# Mutating a minibinder against a Bacteroides HNH endonuclease motif protein

The target, an HNH endonuclease signature motif containing protein from Bacteroides (possibly a single domain): MPFINKLPKKARKYTNDEKRKARQKIYNSSKWKQLRIAKLQQQPLCEECLKSDKITSAEHVHHSKSFMRANSEIELLDLAYNYSNLMSLCAECHNRLHREMKQKK

The starting minibinder, 93 residues long: DLGWVKKLVDLVLKLFDKVTKKYGLENPKMRRKFKRRAKYFARKYAKLGFSKETVIMANVRIMKVFLKRLNPKKDFSKELREVAAELKREILN

Modelled complex:
């Protein structure tokens, strides 16, 4: 039997460009579009506003744990498509949480 | 314009009154605010095509907010589950 020297490919780190492309692929996917619709239909009220005893319609679905912090493609897809990682948010809370996430390094 | 939406709002208000009376939490100002909010969101989500169950549960979540405002220390989970069950029975059938 001939040997086949199958060295495992070195796990490569995500570049910022690769993460951006993965993000675009996720948000354009049919799986994401269906998941977003299902989340908003199940929870049409802003969950951040509900914590403050405020009642506001949700317009966005937000990932509680950012999948852009994933260390592998498997972890990235798990965080992106995990229903329990989704929050329904109004526009104001969504924009605020996005600003806060961008200010963290 | 939707008869089931009016039936839902009338029933959720009746059930709100039942819970608040049971615990001595009657408050006419809060009752009026609750009715207004429940009616607004029920009509909005029905117009947007959300399912009856989703609209019912939005009203139950609104009731939770108002009951918590009336007594922040009490857990109304049992009462809210019973309210949800009665609303589903009366509106989904």
């Amino acid at each position: 039997m001939p040997f086949i020297n199958k060295l495992p490919k070195k796990a490569r780190k995500y570049t910022n460009d690769e993460k951006r492309k993965a993000r675009q692929k996720i948000y354009n996917s049919s799986k994401w579009k269906q998941l977003r619709i299902a989340k908003l239909q199940q929870q049409p009220l802003c969950e951040e506003c509900l914590k403050s005893d405020k009642i506001t319609s949700a317009e966005h679905v937000h990932h509680s744990k950012s999948f852009m912090r994933a260390n592998s493609e498997i972890e990235l897809l798990d965080l992106a498509y995990n229903y329990s990682n989704l929050m329904s948010l109004c526009a104001e809370c969504h924009n605020r949480l996005h600003r806060e996430m961008k200010q963290k390094k | 314009d939707l008869g089931w939406v009016k039936k839902l709002v009338d029933l959720v208000l009746k059930l709100f009154d039942k819970v608040t009376k049971k615990y001595g939490l009657e408050n006419p100002k809060m009752r009026r605010k609750f009715k207004r909010r429940a009616k607004y969101f029920a009509r909005k989500y029905a117009k947007l095509g959300f399912s009856k169950e989703t609209v019912i549960m939005a009203n139950v979540r609104i009731m939770k907010v108002f009951l918590k405002r009336l007594n922040p220390k009490k857990d109304f989970s049992k009462e809210l589950r019973e309210v949800a069950a009665e609303l589903k029975r009366e509106i989904l059938n």

The site ran from target Gln41, at the end of a helix, to target Ser57 and consisted mostly of loops. Target Pro44, Leu45 and Ile55 offered nonpolar surface, while target Gln43, Asp53 and Ser57 offered polar side chains. The binder faced them with its second and third helices and the connecting loop.

All structures and binding changes here were computed by a predictive model, not measured. Each step mutated the parent sequence, meaning the best design up to that point. Residues belong to the binder unless labelled as the target's.

## Step 1: Arg37 to Thr, Arg69 to Lys

Arg37 in helix 2 and Arg69 in helix 3 hydrogen-bonded to the backbones of target Ile55 and Asp53, respectively. Together, the mutations were expected to strengthen the complex, and both were kept. Thr37 rested against target Ile55, while Lys69 only grazed target Asp53. Threonine's methyl group may suit its nonpolar neighbour, though neither mutation was tested alone.

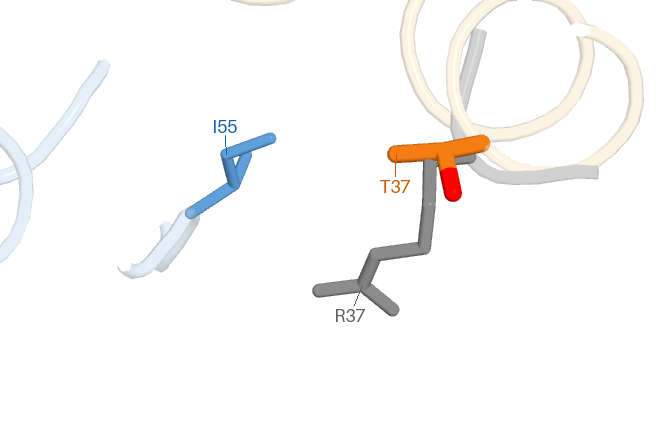
Arg37 to Thr beside target Ile55, with the old side chain gray, the new one orange and the target blue. Each close-up shows one of several predicted models, with close polar atoms joined by dashes; a bond that most other predictions lack is treated as absent in the text.

## Step 2: Thr54 to Lys

Thr54 in helix 3 hydrogen-bonded to the backbone of target Gln41 and touched target Pro44. The variant's predicted affinity came out far behind the parent sequence's. No reliable bound arrangement emerged, perhaps because lysine is too long to reproduce that close backbone contact.

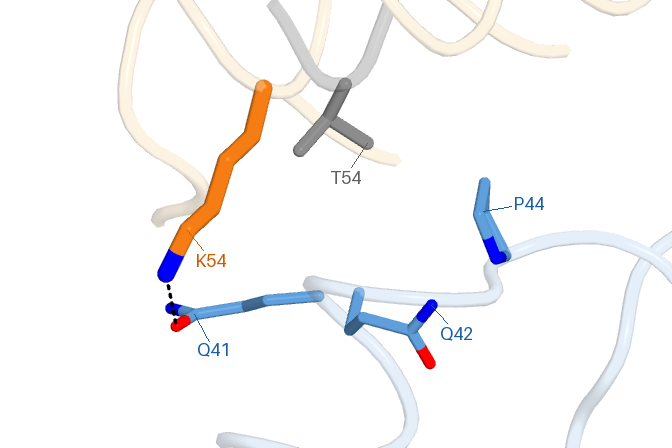
Thr54 to Lys near target Gln41, Gln42 and Pro44.

## Step 3: Ala58 to Ile, Val65 to Ala

In helix 3, Ala58 grazed target Leu45, and Val65 lay against target Asp53 and Ile55. The modelled interface bound far worse, and its geometry was uncertain. Crowding at position 58 or lost packing at 65 could be responsible.

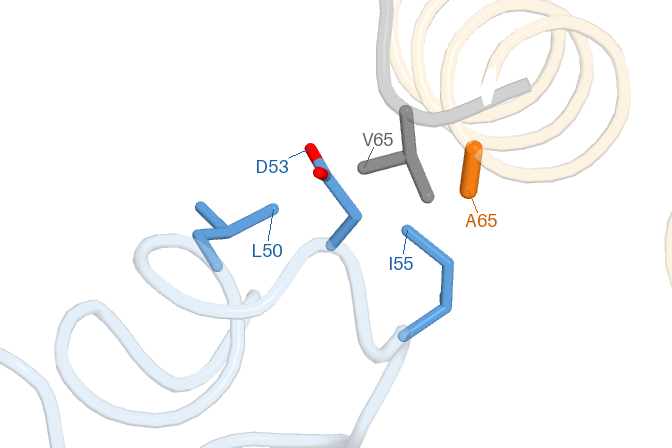
Val65 to Ala near target Leu50, Asp53 and Ile55.

## Step 4: Phe41 to Met, Asn71 to Asp

Phe41 in helix 2 covered target Leu45 and Ile55, whereas loop residue Asn71 had no lasting contact. With both mutations, the predicted complex was much weaker and poorly defined. Flexible methionine may be a poor substitute for a flat ring, although the added charge could also matter.

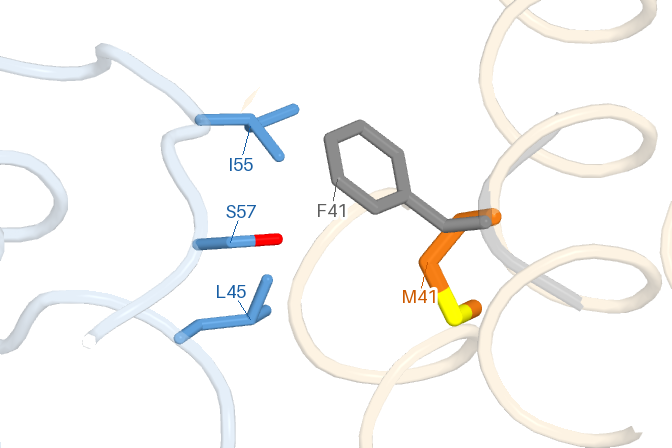
Phe41 to Met, overlaid on the parent pose, with target Leu45 and Ile55.

## Step 5: Val65 to Tyr

Val65 sat against target Asp53 and Ile55. Under this mutation, predicted binding was far worse. The binder could not be placed reliably, suggesting that tyrosine was too large for valine's space.

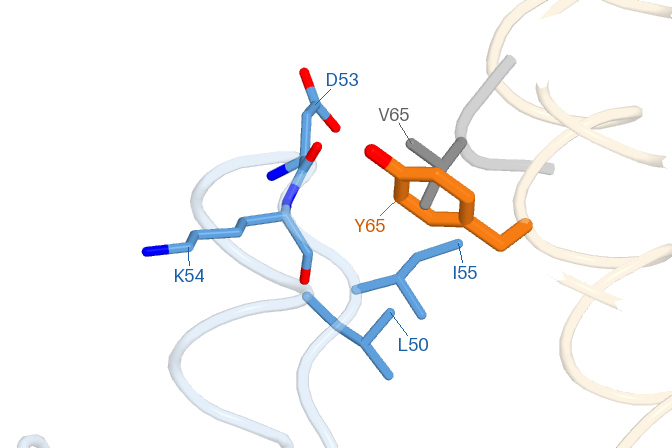
Val65 to Tyr near target Leu50, Asp53, Lys54 and Ile55.

## Step 6: Tyr45 to Ile, Ile62 to Arg

Tyr45 in helix 2 covered target Pro44 and Leu45 and hydrogen-bonded to target Ser57 and the target Pro44 backbone. Ile62 in helix 3 touched target Ile55. The pair was expected to weaken the complex greatly, and no convincing arrangement appeared. Isoleucine cannot make tyrosine's hydrogen bonds, and arginine probably brought charge against nonpolar surface.

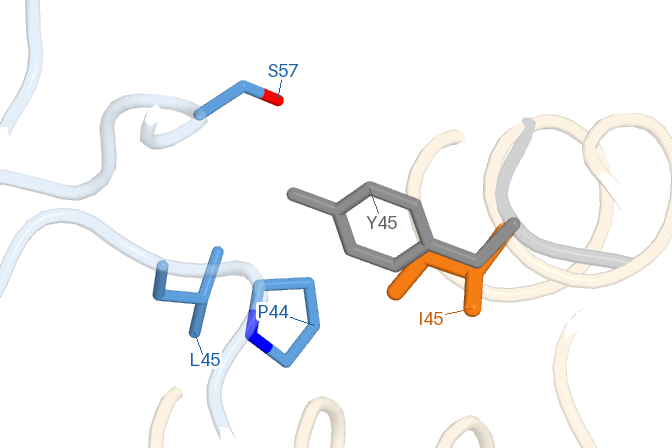
Tyr45 to Ile, overlaid on the parent pose, with target Pro44, Leu45 and Ser57.

## Step 7: Tyr45 to Met

Here Tyr45, which engaged target Pro44, Leu45 and Ser57, changed alone. Computed affinity fell far behind that of the parent sequence, with no dependable placement. A hydrophobic chain lacking both ring and hydroxyl was apparently not enough.

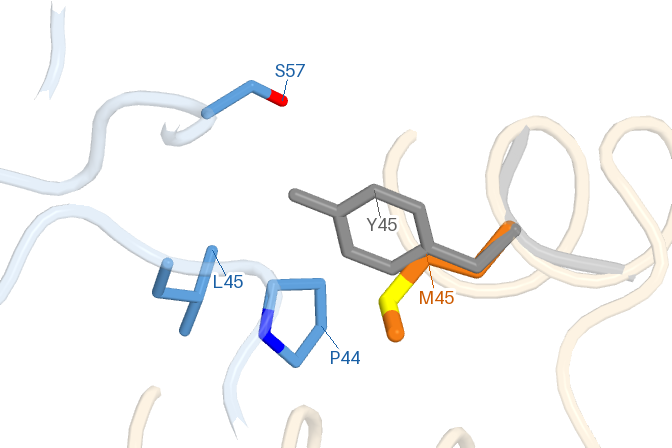
Tyr45 to Met, overlaid on the parent pose, with target Pro44, Leu45 and Ser57.

## Step 8: Phe41 to Tyr, Ile62 to Leu

Both original residues touched target Ile55, and Phe41 also met target Leu45. The interface was predicted to bind far worse. No trustworthy contacts were available to explain why such conservative changes cost so much.

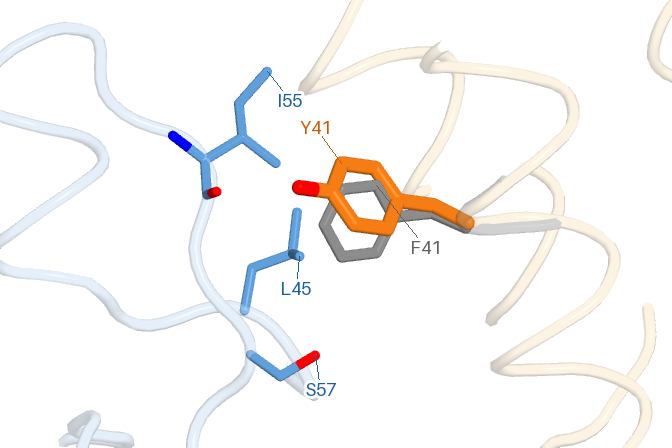
Phe41 to Tyr, overlaid on the parent pose, with target Leu45 and Ile55.

## Step 9: Phe50 to Ser, Thr54 to Met

Loop residue Phe50 and nearby Thr54 both contacted target Gln41 and Pro44. Once they were replaced, the modelled complex was much weaker and lacked a clear geometry. Losing the ring, threonine's hydrogen bond or both may have loosened this end of the interface.

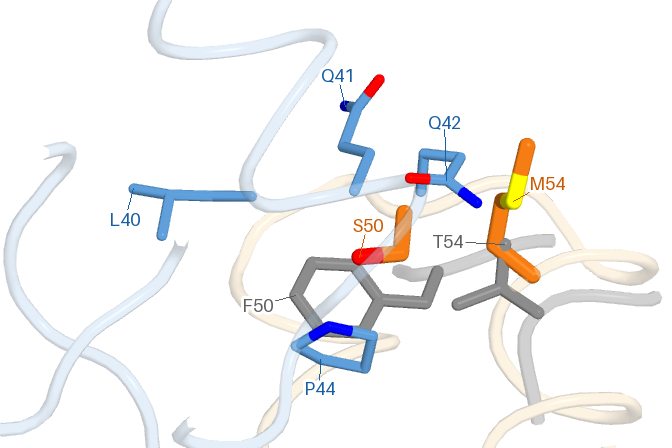
Phe50 to Ser and Thr54 to Met near target Gln41 and Pro44.

## Step 10: Phe41 to Arg, Arg61 to Phe

Phe41 covered target Leu45 and Ile55, and Arg61 in helix 3 leaned on target Gln43. Under this swap, computed binding was far worse, leaving the binder's position uncertain. A charge facing two hydrophobic side chains was one plausible cause.

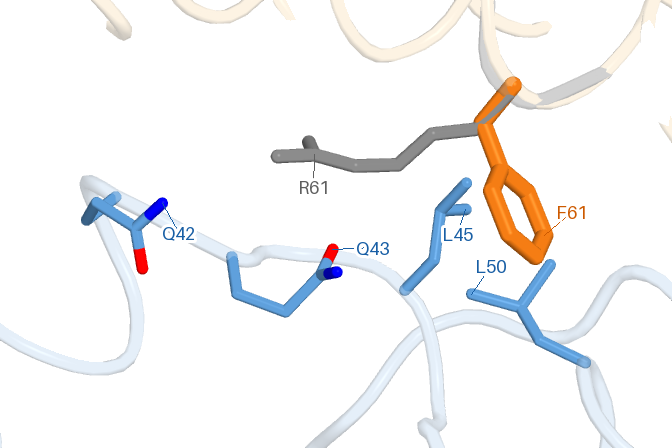
Arg61 to Phe, overlaid on the parent pose, with target Gln43 and Leu45.

## Step 11: Arg61 to Gln

Arg61 touched target Gln43 without a hydrogen bond. The mutation was expected to strengthen the complex and joined the parent sequence. Gln61 hydrogen-bonded to target Gln43 and touched target Leu45, while Lys69 settled against target Asp53 and bonded to its backbone. The shorter, neutral amide probably fitted this partly polar surface better.

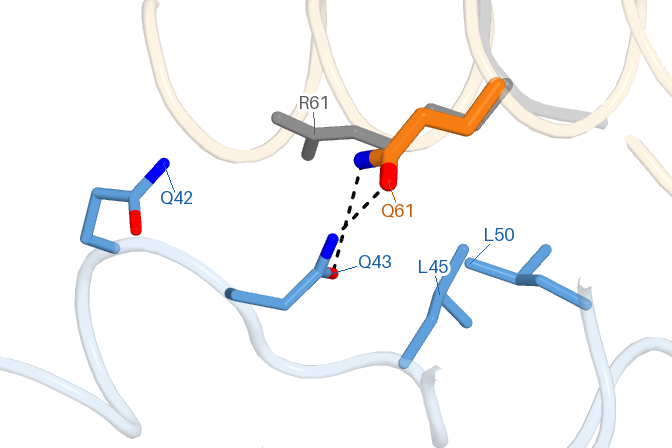
Arg61 to Gln near target Gln43, Leu45 and Leu50.

## Step 12: Tyr45 to Asn, Ala58 to Ile

Tyr45 engaged target Pro44, Leu45 and Ser57, while Ala58 scarcely reached target Leu45. Predicted affinity came out far behind the parent sequence's, without a credible bound structure. Asparagine was probably too short to replace tyrosine, and isoleucine's share remained unclear.

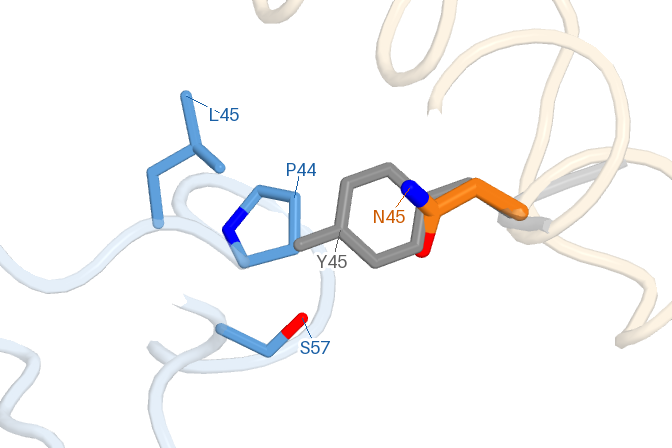
Tyr45 to Asn, overlaid on the parent pose, with target Pro44, Leu45 and Ser57.

## Step 13: Phe50 to Ile, Val65 to Ile

Phe50 met target Gln41 and Pro44, and Val65 met target Asp53 and Ile55. The modelled interface bound far worse. Ile50 made no lasting contact, and Ile65 retained only target Ile55. Thr37's packing and the hydrogen bonds of Gln61 and Lys69 also disappeared, suggesting that the binder had shifted.

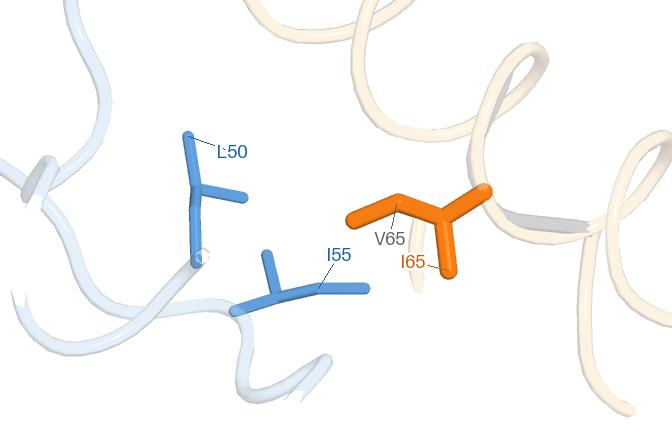
Val65 to Ile near target Leu50 and Ile55, with the parent overlaid on the new pose.

## Step 14: Phe41 to Pro, Thr54 to Lys

Phe41 lay over target Leu45 and Ile55, and Thr54 contacted target Gln41 and Pro44. With these mutations, the predicted complex was much weaker and had no reliable geometry. Lys54 had already been costly alone, and proline may also have distorted helix 2.

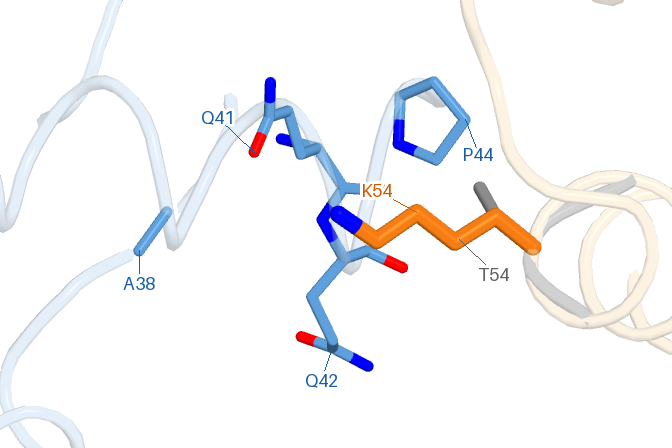
Thr54 to Lys, overlaid on the parent pose, with target Gln41 and Pro44.

## Step 15: Phe41 to Tyr, Gln61 to Tyr

Both original residues touched target Leu45; Phe41 also met target Ile55, and Gln61 bonded to target Gln43. Under these mutations, predicted binding was worse. Tyr41 preserved the packing and added a hydrogen bond to the target Ile55 backbone, and Thr54 gained packing against target Gln41. Tyr61 merely touched target Gln43, so the lost glutamine contacts may have outweighed those gains.

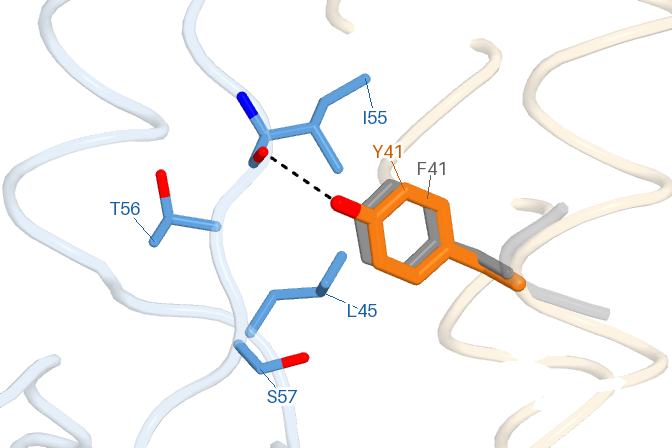
Phe41 to Tyr near target Leu45, Ile55, Thr56 and Ser57.

## Step 16: Phe50 to His, Thr54 to Met

Phe50 and Thr54 shared target Gln41 and Pro44. These replacements were expected to weaken the complex. His50 made no stable contact, while Met54 touched target Leu40, Gln41 and Pro44 without threonine's hydrogen bond. Met57 and Ala58 gained contacts as Thr37, Tyr45 and Val65 lost some, suggesting a tilt toward one end of the site.

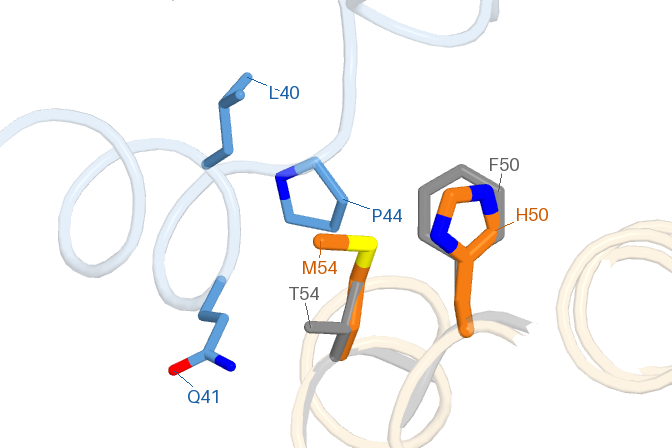
Phe50 to His and Thr54 to Met near target Leu40, Gln41 and Pro44, with the parent overlaid on the new pose.

## Step 17: Ala58 to Val, Lys68 to His

Ala58 brushed target Leu45, and Lys68 in helix 3 formed a salt bridge with target Asp53. Computed affinity came out ahead of the parent sequence's, and both mutations were kept. Val58 nestled against target Pro44 and Leu45, and His68 touched and hydrogen-bonded to target Asp53, although Gln61 lost contact with target Leu45. Valine may have filled a small gap, but its effect was not isolated.

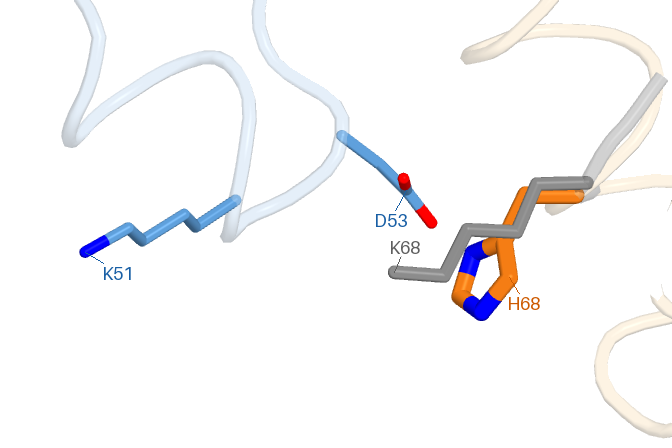
Lys68 to His near target Lys51 and Asp53.

## Step 18: Phe41 to Val, Tyr45 to Phe

Phe41 covered target Leu45 and Ile55, while Tyr45 both packed and hydrogen-bonded around target Pro44. The modelled interface bound worse. Val41 hardly reached target Ile55, and Phe45 kept the packing without the hydrogen bonds. Thr37 lost target Ile55, and Lys44 lost its bond to target Ser57. Reduced bulk and the missing hydroxyl may both have loosened helix 2's hold.

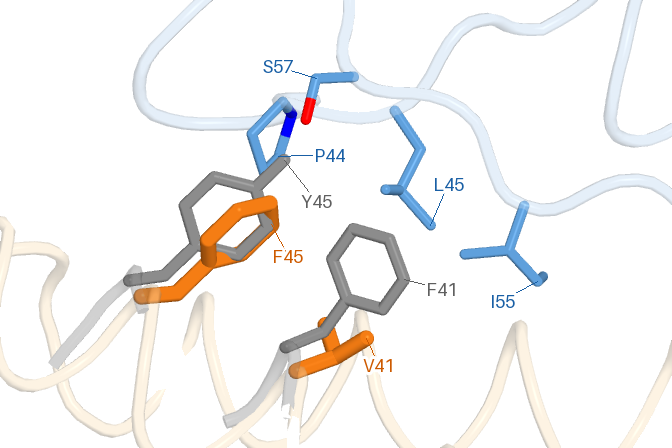
Phe41 to Val and Tyr45 to Phe near target Pro44, Leu45, Ile55 and Ser57.

## Step 19: His68 to Arg

His68 touched and hydrogen-bonded to target Asp53. With arginine introduced, the predicted complex was about the same, so histidine stayed. Arg68 formed a salt bridge with target Asp53 and bonded to the target Leu50 backbone, apparently an even trade.

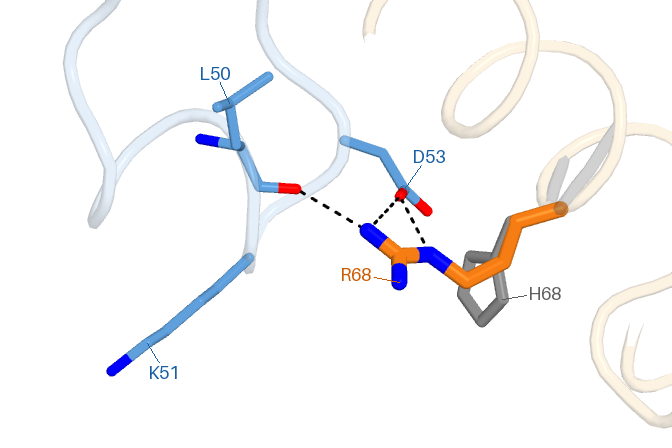
His68 to Arg near target Leu50, Lys51 and Asp53.

## The final design

The best sequence came from step 17: DLGWVKKLVDLVLKLFDKVTKKYGLENPKMRRKFKRTAKYFARKYAKLGFSKETVIMVNVQIMKVFLHKLNPKKDFSKELREVAAELKREILN

It carried Arg37 to Thr, Ala58 to Val, Arg61 to Gln, Lys68 to His and Arg69 to Lys. Its interface was modelled with confidence, and its predicted binding was far better than the starting design's.

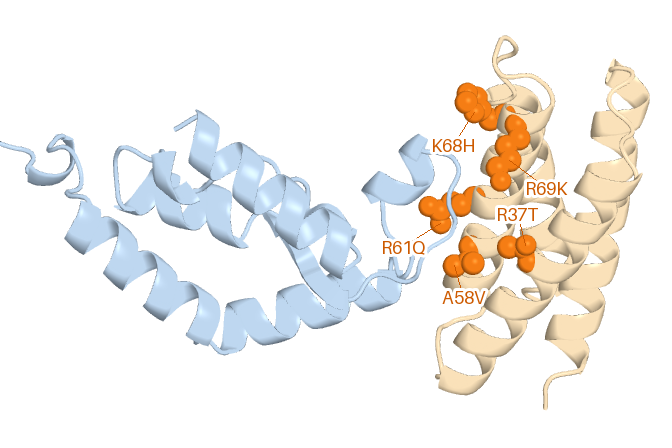
The final complex, with the target pale blue, the binder pale orange and the mutated side chains as orange spheres.

## What this target wants from a binder

The predictions favored close nonpolar packing over target Pro44, Leu45 and Ile55. Aromatic Phe41, Tyr45 and Phe50 supplied broad surfaces, complemented by the smaller Thr37, Val58, Ile62 and Val65. Tyr45 had the clearest support among the rings, since the others changed only in pairs.

Around that core, the predictions favored hydrogen bonds of suitable reach: Thr54 to the target Gln41 backbone, Gln61 to target Gln43, and Lys44 and Tyr45 to target Ser57. Target Asp53 was met by Lys69 and, about equally well, by histidine or arginine at position 68.

Single mutations argued against lysine at binder position 54, methionine at 45 and a bulky tyrosine at 65. Paired mutations suggested, less directly, avoiding the loss of any of the three rings, charge at 41 or 62, and proline within helix 2.